The target was the DUF7344 domain-containing protein from Haloarcula sp. Atlit-7R.

Target sequence: MTNRSAFPELSDTEYHSLLSSKRRRATLVALADQEHPVDLTDLAVAVGAHETNTPASEVAVDDLVVLSLHHHHLPKMNDLGVLDYDPKTKRVR

Starting minibinder: SFSEAYVVRILFFIVGRLAEGQSGNPELRKKLEEVIKQYGGVEELMKKLKSMKPSARQELAKKVIKKLVEKIDEVMEEQQ

Structure prediction before any mutation:
């Protein structure tokens, strides 16, 4: 049985691209606080909470945050190899 | 099988890039280095992370990445 973890190699351009988006930075912080796997809805609430400095218990699900995470940010972060997003189950592993 | 890995990977990428001095933004690099100094510098933080149990490692990585992102946010918002 072989378990391996390989760090993705990001170019300087990919590294800056990853971190240039406020939403992707908030996503990294939100994922650090969550038990995995994390479903998209819970992630969107946590991202909204971080972006507004508001406790997550006071943040409602924002459809625009959900859509941008699902269609843009999580696929991009998955392609960069920094997380594993399954768009069918809508979970980050 | 390694679900701990993405937070630790991102921290290692950020810290590794800082240690290599390859950022094109010297103000951002300075602010991120200030955060890392609170943990003894890049080499000491990496030693600490490698020696910790997985749950303690993840807790420390969470704290450090939150502080690093906070500084990135400050620099990016000031440059808008």

None of these binders was made or tested, so every structure and outcome here was computed rather than measured.

For Arg9Gly, predicted binding to the target was lower than for the starting design, our first incumbent. Arg9, in the binder's first helix, had rested against the target's Phe7 and hydrogen-bonded to the backbone of its Gly81. Glycine, having no side chain, only grazed the target's Ala6, Phe7 and Pro8. It also tends to loosen a helix, which may have added to the cost.

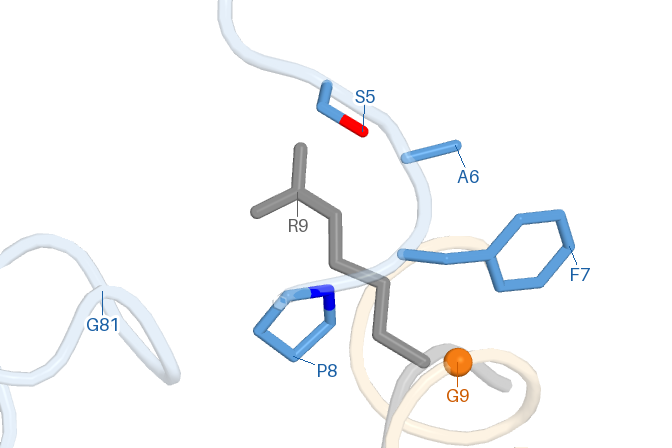
Arg9Gly near the target's Phe7, Pro8 and Gly81, with the old side chain in gray, the new one in orange and target residues in blue. Throughout, dashed lines are the polar contacts of just the one model drawn; the text follows the consensus of the predictions, so the two can differ.

Mutant Arg9Leu came back with its predicted affinity down. Leucine kept the contact with the target's Phe7 and added Pro8, but it could not form the hydrogen bond to Gly81, and the binder's Ile10 came away from the target's Val82. Nonpolar bulk apparently could not replace a long side chain with a charged tip.

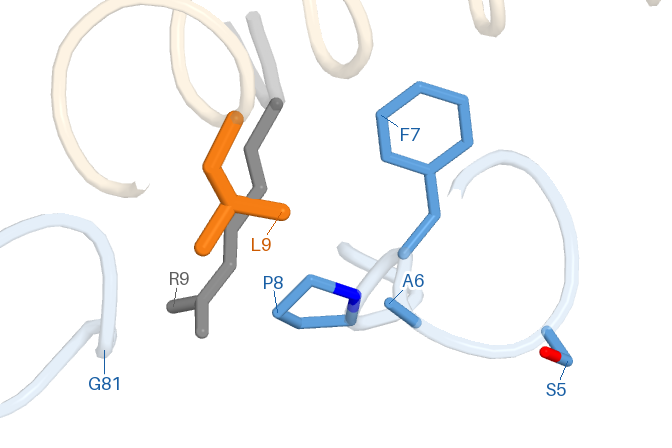
Arg9Leu beside the target's Phe7, Pro8 and Gly81.

We assessed Met76Ala, and the binder was predicted to perform like the incumbent. Met76, in the fourth helix, had lain against the target's Arg25, which alanine hardly reached. The pose shifted, separating the binder's Ile10 from the target's Val82 and its Phe13 from the target's Phe7. Methionine thus seemed dispensable, but with nothing gained, the starting design stayed.

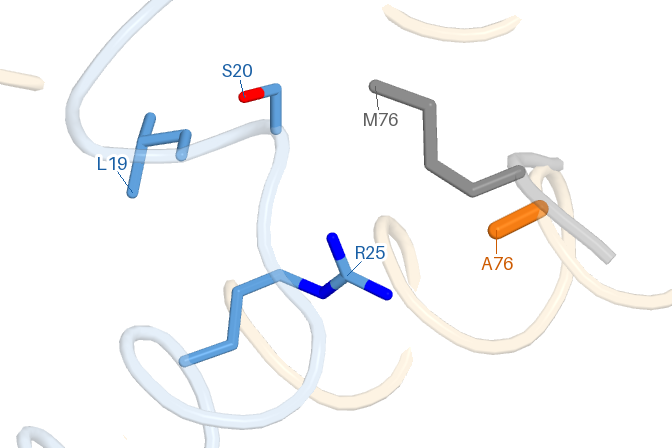
Met76Ala with the target's Leu19, Ser20 and Arg25.

For Asp73Trp, predicted binding was far lower. Asp73, a turn earlier on the same helix, had formed a salt bridge with the target's Arg25. Tryptophan removed the negative charge and put a large ring in its place. No reliable pose emerged, so we could not tell the lost charge from the added bulk.

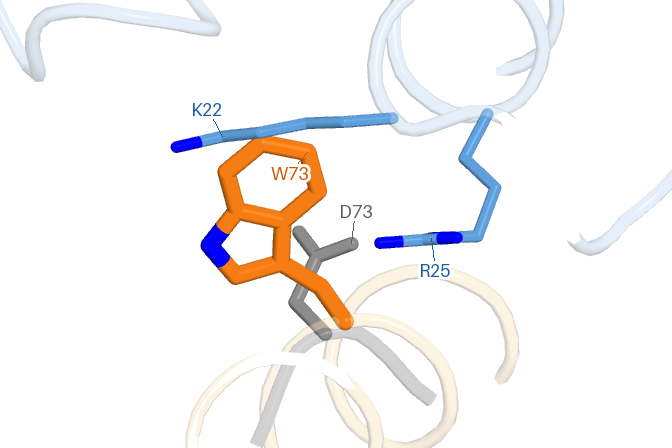
Asp73Trp laid onto the earlier design's pose, beside the target's Lys22 and Arg25.

Mutant Val69Lys showed a steep drop in predicted affinity. Val69, also in the fourth helix, had nestled against the target's Arg25 and Val29, and the mutant could not be placed with confidence. Plausibly, lysine spoiled a compact nonpolar contact while bringing a positive charge close to the target's arginine.

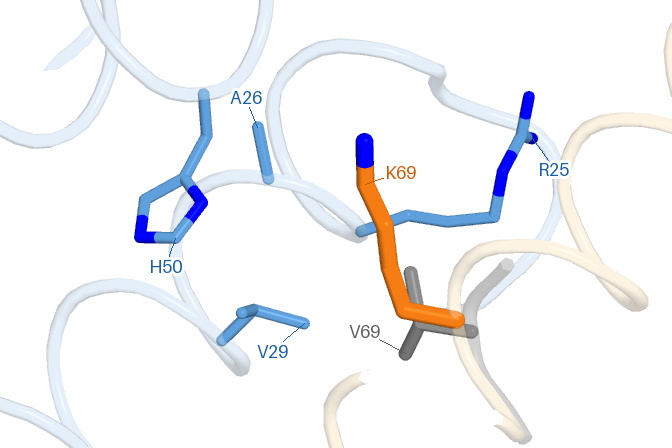
Val69Lys near the target's Arg25, Val29 and His50.

With Ile72Glu, the binder was predicted to fall far short of the incumbent, and its pose was uncertain. Ile72 had been another fourth-helix contact for the target's Arg25. Glutamate might look like a natural partner for arginine, but arginine also has a hydrocarbon stem, and this position probably needed to cover it with something nonpolar.

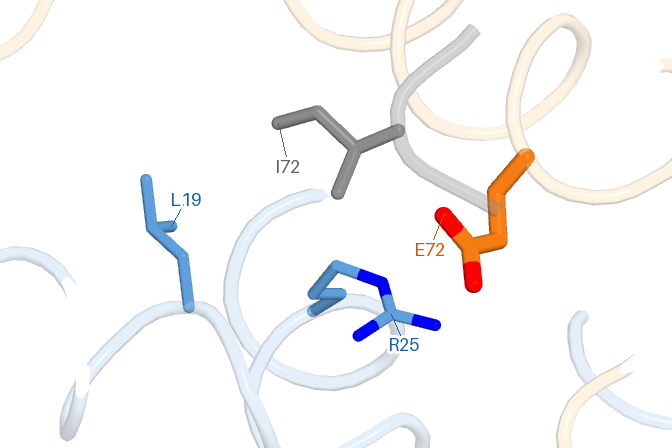
Ile72Glu laid onto the earlier design's pose, with the target's Leu19 and Arg25.

For Phe13Trp, predicted binding was higher. Phe13, in the first helix, had leaned on the target's Phe7 and Pro8. In a shifted pose, tryptophan instead lay against the target's Tyr15, His16 and Leu19 and hydrogen-bonded to Asp12. Its larger ring carries an NH donor that phenylalanine lacks, which likely suited this partly polar patch.

The neighbors adjusted too. The binder's Ala5 met the target's Phe7, Arg9 bonded to the backbone of the target's Pro8, and Ile10 gave up the target's Val82 while gaining Leu18. This mutant became the incumbent.

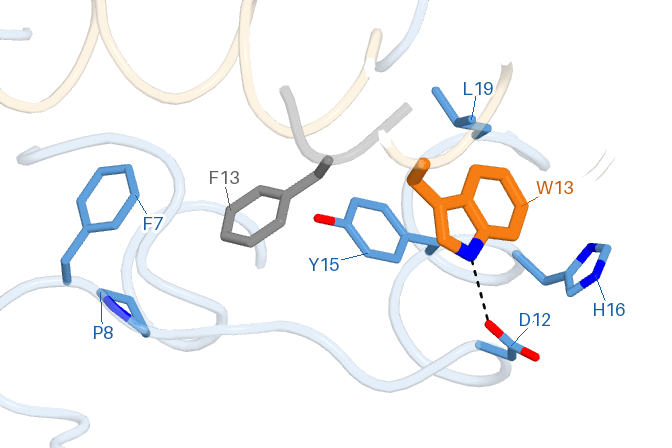
Phe13Trp among the target's Phe7, Pro8, Asp12, Tyr15, His16 and Leu19.

Mutant Ile10Tyr, built on that Trp13 design, had much lower predicted affinity. Ile10, in the first helix, had been tucked among the target's Tyr15, Leu18, Leu19 and Leu28. The mutant yielded no trustworthy pose, but a rigid ring ending in a hydroxyl was probably too large for that hydrophobic hollow.

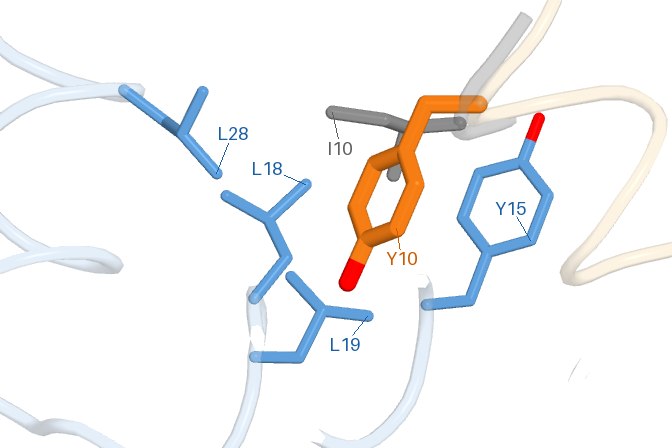
Ile10Tyr laid onto the earlier design's pose, with the target's Tyr15, Leu18, Leu19 and Leu28.

We assessed Gly21Glu, and the binder was predicted to match the incumbent. Position 21 lay in a binder loop, where neither glycine nor glutamate made lasting contact with the target. The added charge apparently had little to act on, and the edit was not kept.

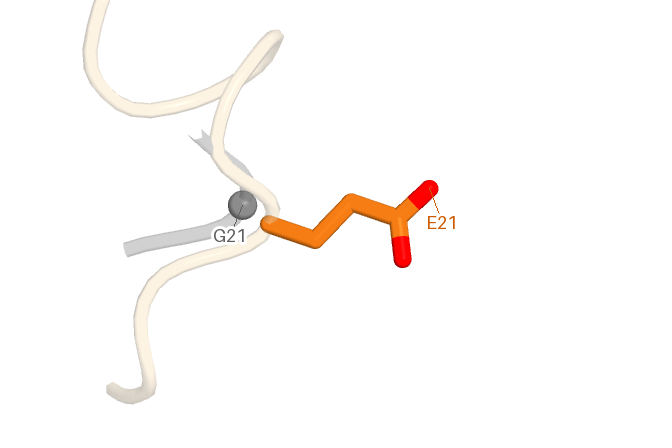
Gly21Glu, with no target residue close enough to draw.

For Arg9Lys, predicted binding held steady, and the incumbent stayed. Lysine kept arginine's contact with the target's Phe7 but lost its hydrogen bond to the Pro8 backbone. That bond therefore seemed optional. Taken with the glycine and leucine results, this suggested that length and positive charge mattered more at position 9.

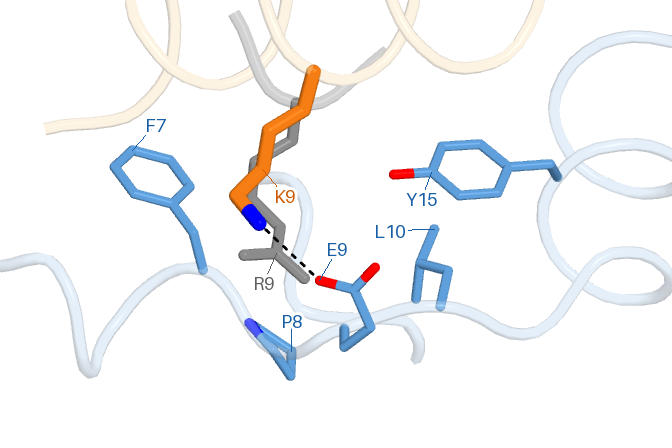
Arg9Lys near the target's Phe7, Pro8 and Tyr15.

Mutant Arg9Gly, now on the Trp13 design, registered a fall in predicted affinity. The glycine backbone found a hydrogen bond to the target's Tyr15, but arginine's contacts with Phe7 and Pro8 disappeared, and the binder's Ala5 also left Phe7. In both poses, then, this stretch of target loop seemed to need a side chain reaching out to it.

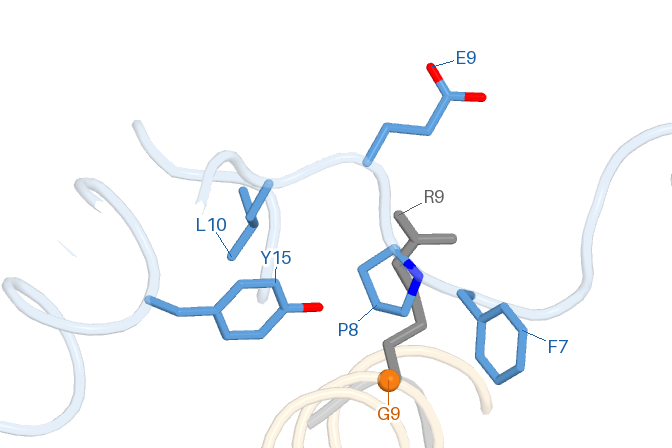
Arg9Gly with the target's Phe7, Pro8, Leu10 and Tyr15.

With Asp73Glu, the binder was predicted to do far worse than the incumbent, and no dependable pose was found. Glutamate kept the charge that had paired with the target's Arg25 and added only a methylene group. Since tryptophan had also fared badly, the likely lesson was that this salt bridge needed aspartate's short reach as well as its charge.

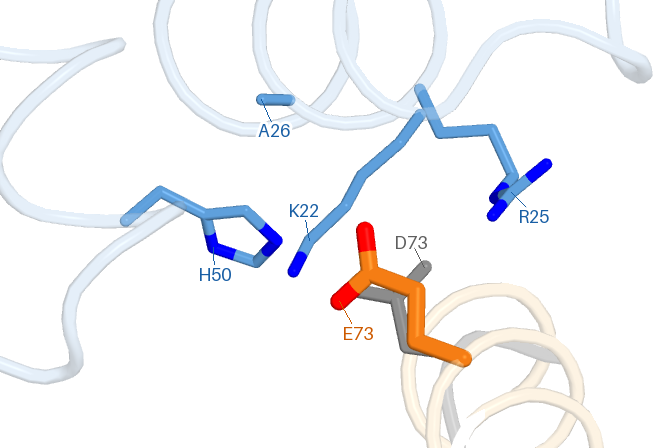
Asp73Glu laid onto the earlier design's pose, near the target's Lys22, Arg25 and His50.

For Lys62Asp, predicted binding was much lower. Lys62, in the fourth helix, had touched the target's Ala32, and aspartate still did. Elsewhere, the binder's Phe2 gained the target's Asp84, while Ala5 lost the target's Phe7. These contacts hardly explained so large a drop, though a negative charge near the target's Asp33 may have been unwelcome.

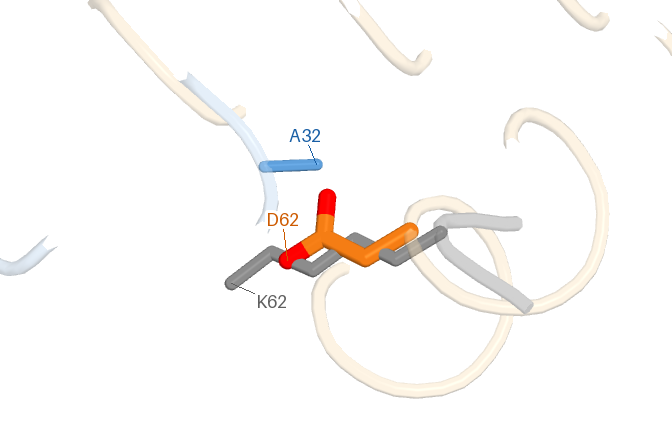
Lys62Asp beside the target's Ala32.

Mutant Tyr6Trp came back with its predicted affinity up. Tyr6, early in the first helix, had contacted the target's Leu28 and Val82 and hydrogen-bonded to the Leu28 backbone. Tryptophan retained only Val82, so the contacts did not account for the gain. Perhaps its broader ring covered that nonpolar surface better. The incumbent now carried Phe13Trp + Tyr6Trp.

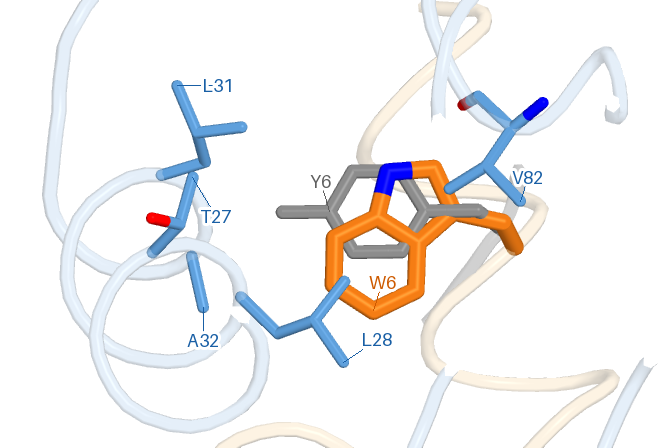
Tyr6Trp near the target's Leu28, Leu31, Ala32 and Val82.

We assessed Arg17Leu, and the binder was predicted to perform about as well as the incumbent. Arg17, in the first helix, had hydrogen-bonded to the target's His16. Leucine made no persistent contact, and the binder's Ile10 slipped off the target's Leu18. The bond may have been worth little because water could replace it. Arginine stayed in the design.

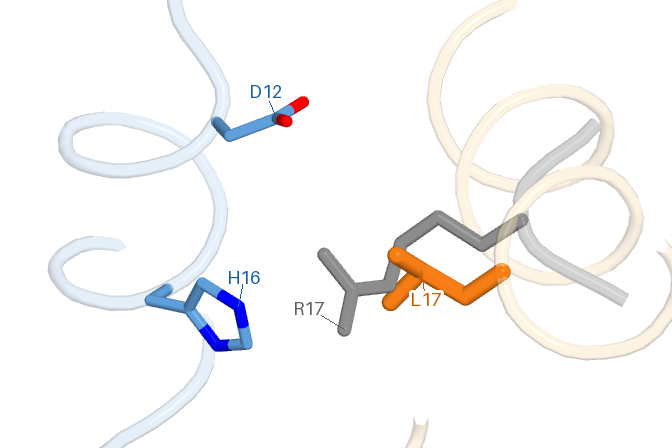
Arg17Leu with the target's Asp12 and His16.

For Lys62Trp, predicted binding was far lower. In this incumbent, lysine had touched the target's Ala32 and hydrogen-bonded to its backbone. Tryptophan spread across the target's Val29, Ala32 and Asp33 and bonded to the Val29 backbone, and the binder's Phe2 reached Ala32. However, the binder's Lys66 lost its salt bridge to Asp33.

More contact had not helped. Both replacements at position 62 removed a positive charge near that acidic target residue, which offered a possible common cause.

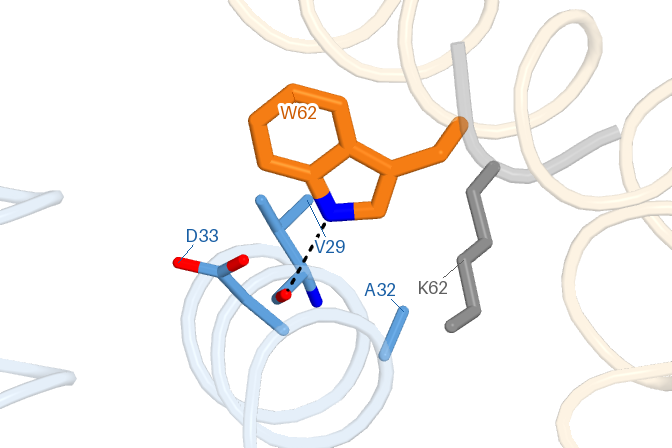
Lys62Trp beside the target's Val29, Ala32 and Asp33.

Mutant Ile10Tyr, this time with both tryptophans present, showed a large fall in predicted affinity. The pose shifted, and tyrosine held only the target's Leu28, giving up isoleucine's contacts with Tyr15, Leu18 and Leu19. The binder's Trp13 lost its bond to the target's Asp12 and its hold on His16 and Leu19.

The binder's Trp6, Val7 and Trp13 picked up the target's Leu31, Ala32 and Leu10, respectively, without making up the loss. An oversized residue at position 10 seemed to pry its neighbor out of place.

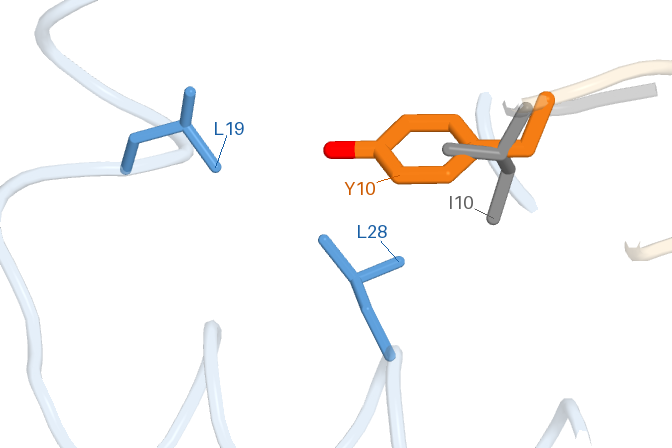
Ile10Tyr with the old binder laid onto the new pose, near the target's Leu19 and Leu28.

With Ile72Val, the binder was predicted to be on a par with the incumbent. Valine kept the contact with the target's Arg25 and also met Leu19, although in a different pose. Set beside the glutamate result, this suggested that nonpolar character mattered more here than exact size. The edit was not carried forward.

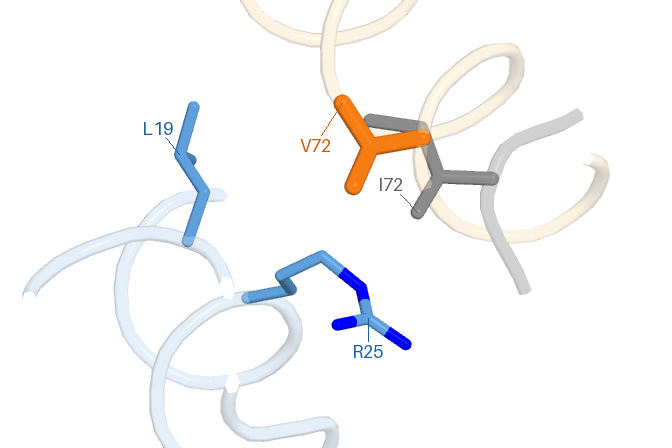
Ile72Val with the target's Leu19 and Arg25.

For Gly24Lys, predicted binding was higher. Neither residue at this binder loop position held a steady contact with the target, and the binder's Lys62 actually lost its hydrogen bond to the target's Ala32 backbone. The contacts left the gain unexplained, though a change in loop flexibility or overall charge was conceivable. The edit was kept.

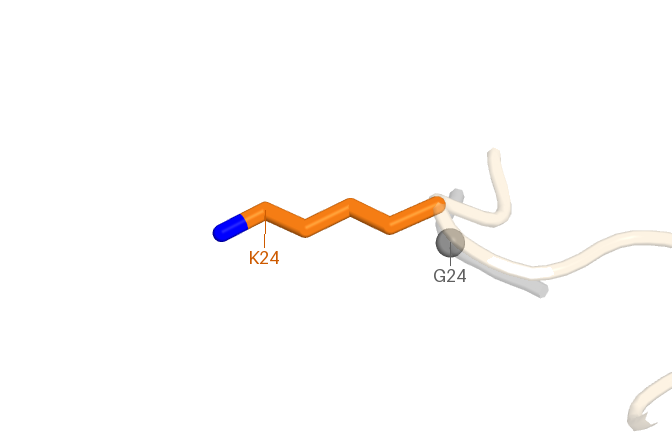
Gly24Lys, with no target residue near enough to be shown.

The best design overall was therefore Phe13Trp + Tyr6Trp + Gly24Lys. It was predicted to bind far better than the starting design, and its interface was modelled with confidence.

Final sequence: SFSEAWVVRILFWIVGRLAEGQSKNPELRKKLEEVIKQYGGVEELMKKLKSMKPSARQELAKKVIKKLVEKIDEVMEEQQ

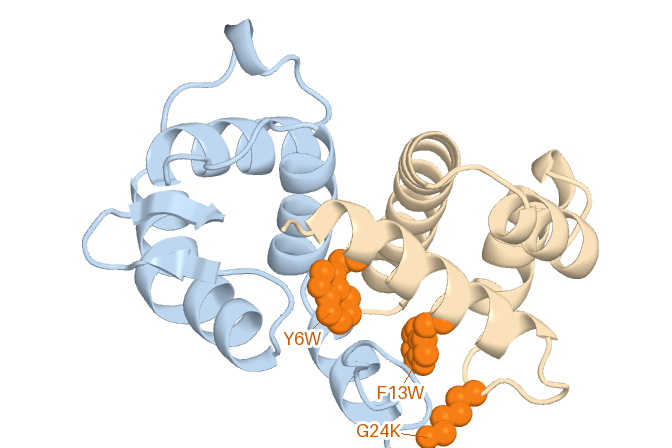
The whole final complex, with the target in pale blue, the binder in pale orange and the side chains that differ from the start as orange spheres.

So what did this target want from a binder? On the first helix, the predictions favored a compact hydrophobic residue at position 10, among the target's Leu18, Leu19 and Leu28, with a tryptophan on either side. Trp6 covered the target's Leu10 and Val82, while Trp13 lay against Tyr15, His16 and Leu19 and hydrogen-bonded to Asp12. Position 9 did best with arginine or lysine beside the target's Phe7.

On the fourth helix, the predictions favored surrounding the target's Arg25 with valine at 69, isoleucine or valine at 72, and specifically aspartate at 73. Lysine was preferred at 62, beside the target's Ala32. The binder's Glu77 paired with the target's Lys22 and its Lys66 touched Val29, but neither was varied. Binder positions 17, 21 and 76 tolerated the edits tried, and lysine at 24 helped without any steady contact.

The predictions argued against glycine or leucine at 9, tyrosine at 10, aspartate or tryptophan at 62, lysine at 69, glutamate at 72, and either larger residue tried at 73. Across these mutants, the fit and charge of a side chain appeared to matter more than how much of the target it touched.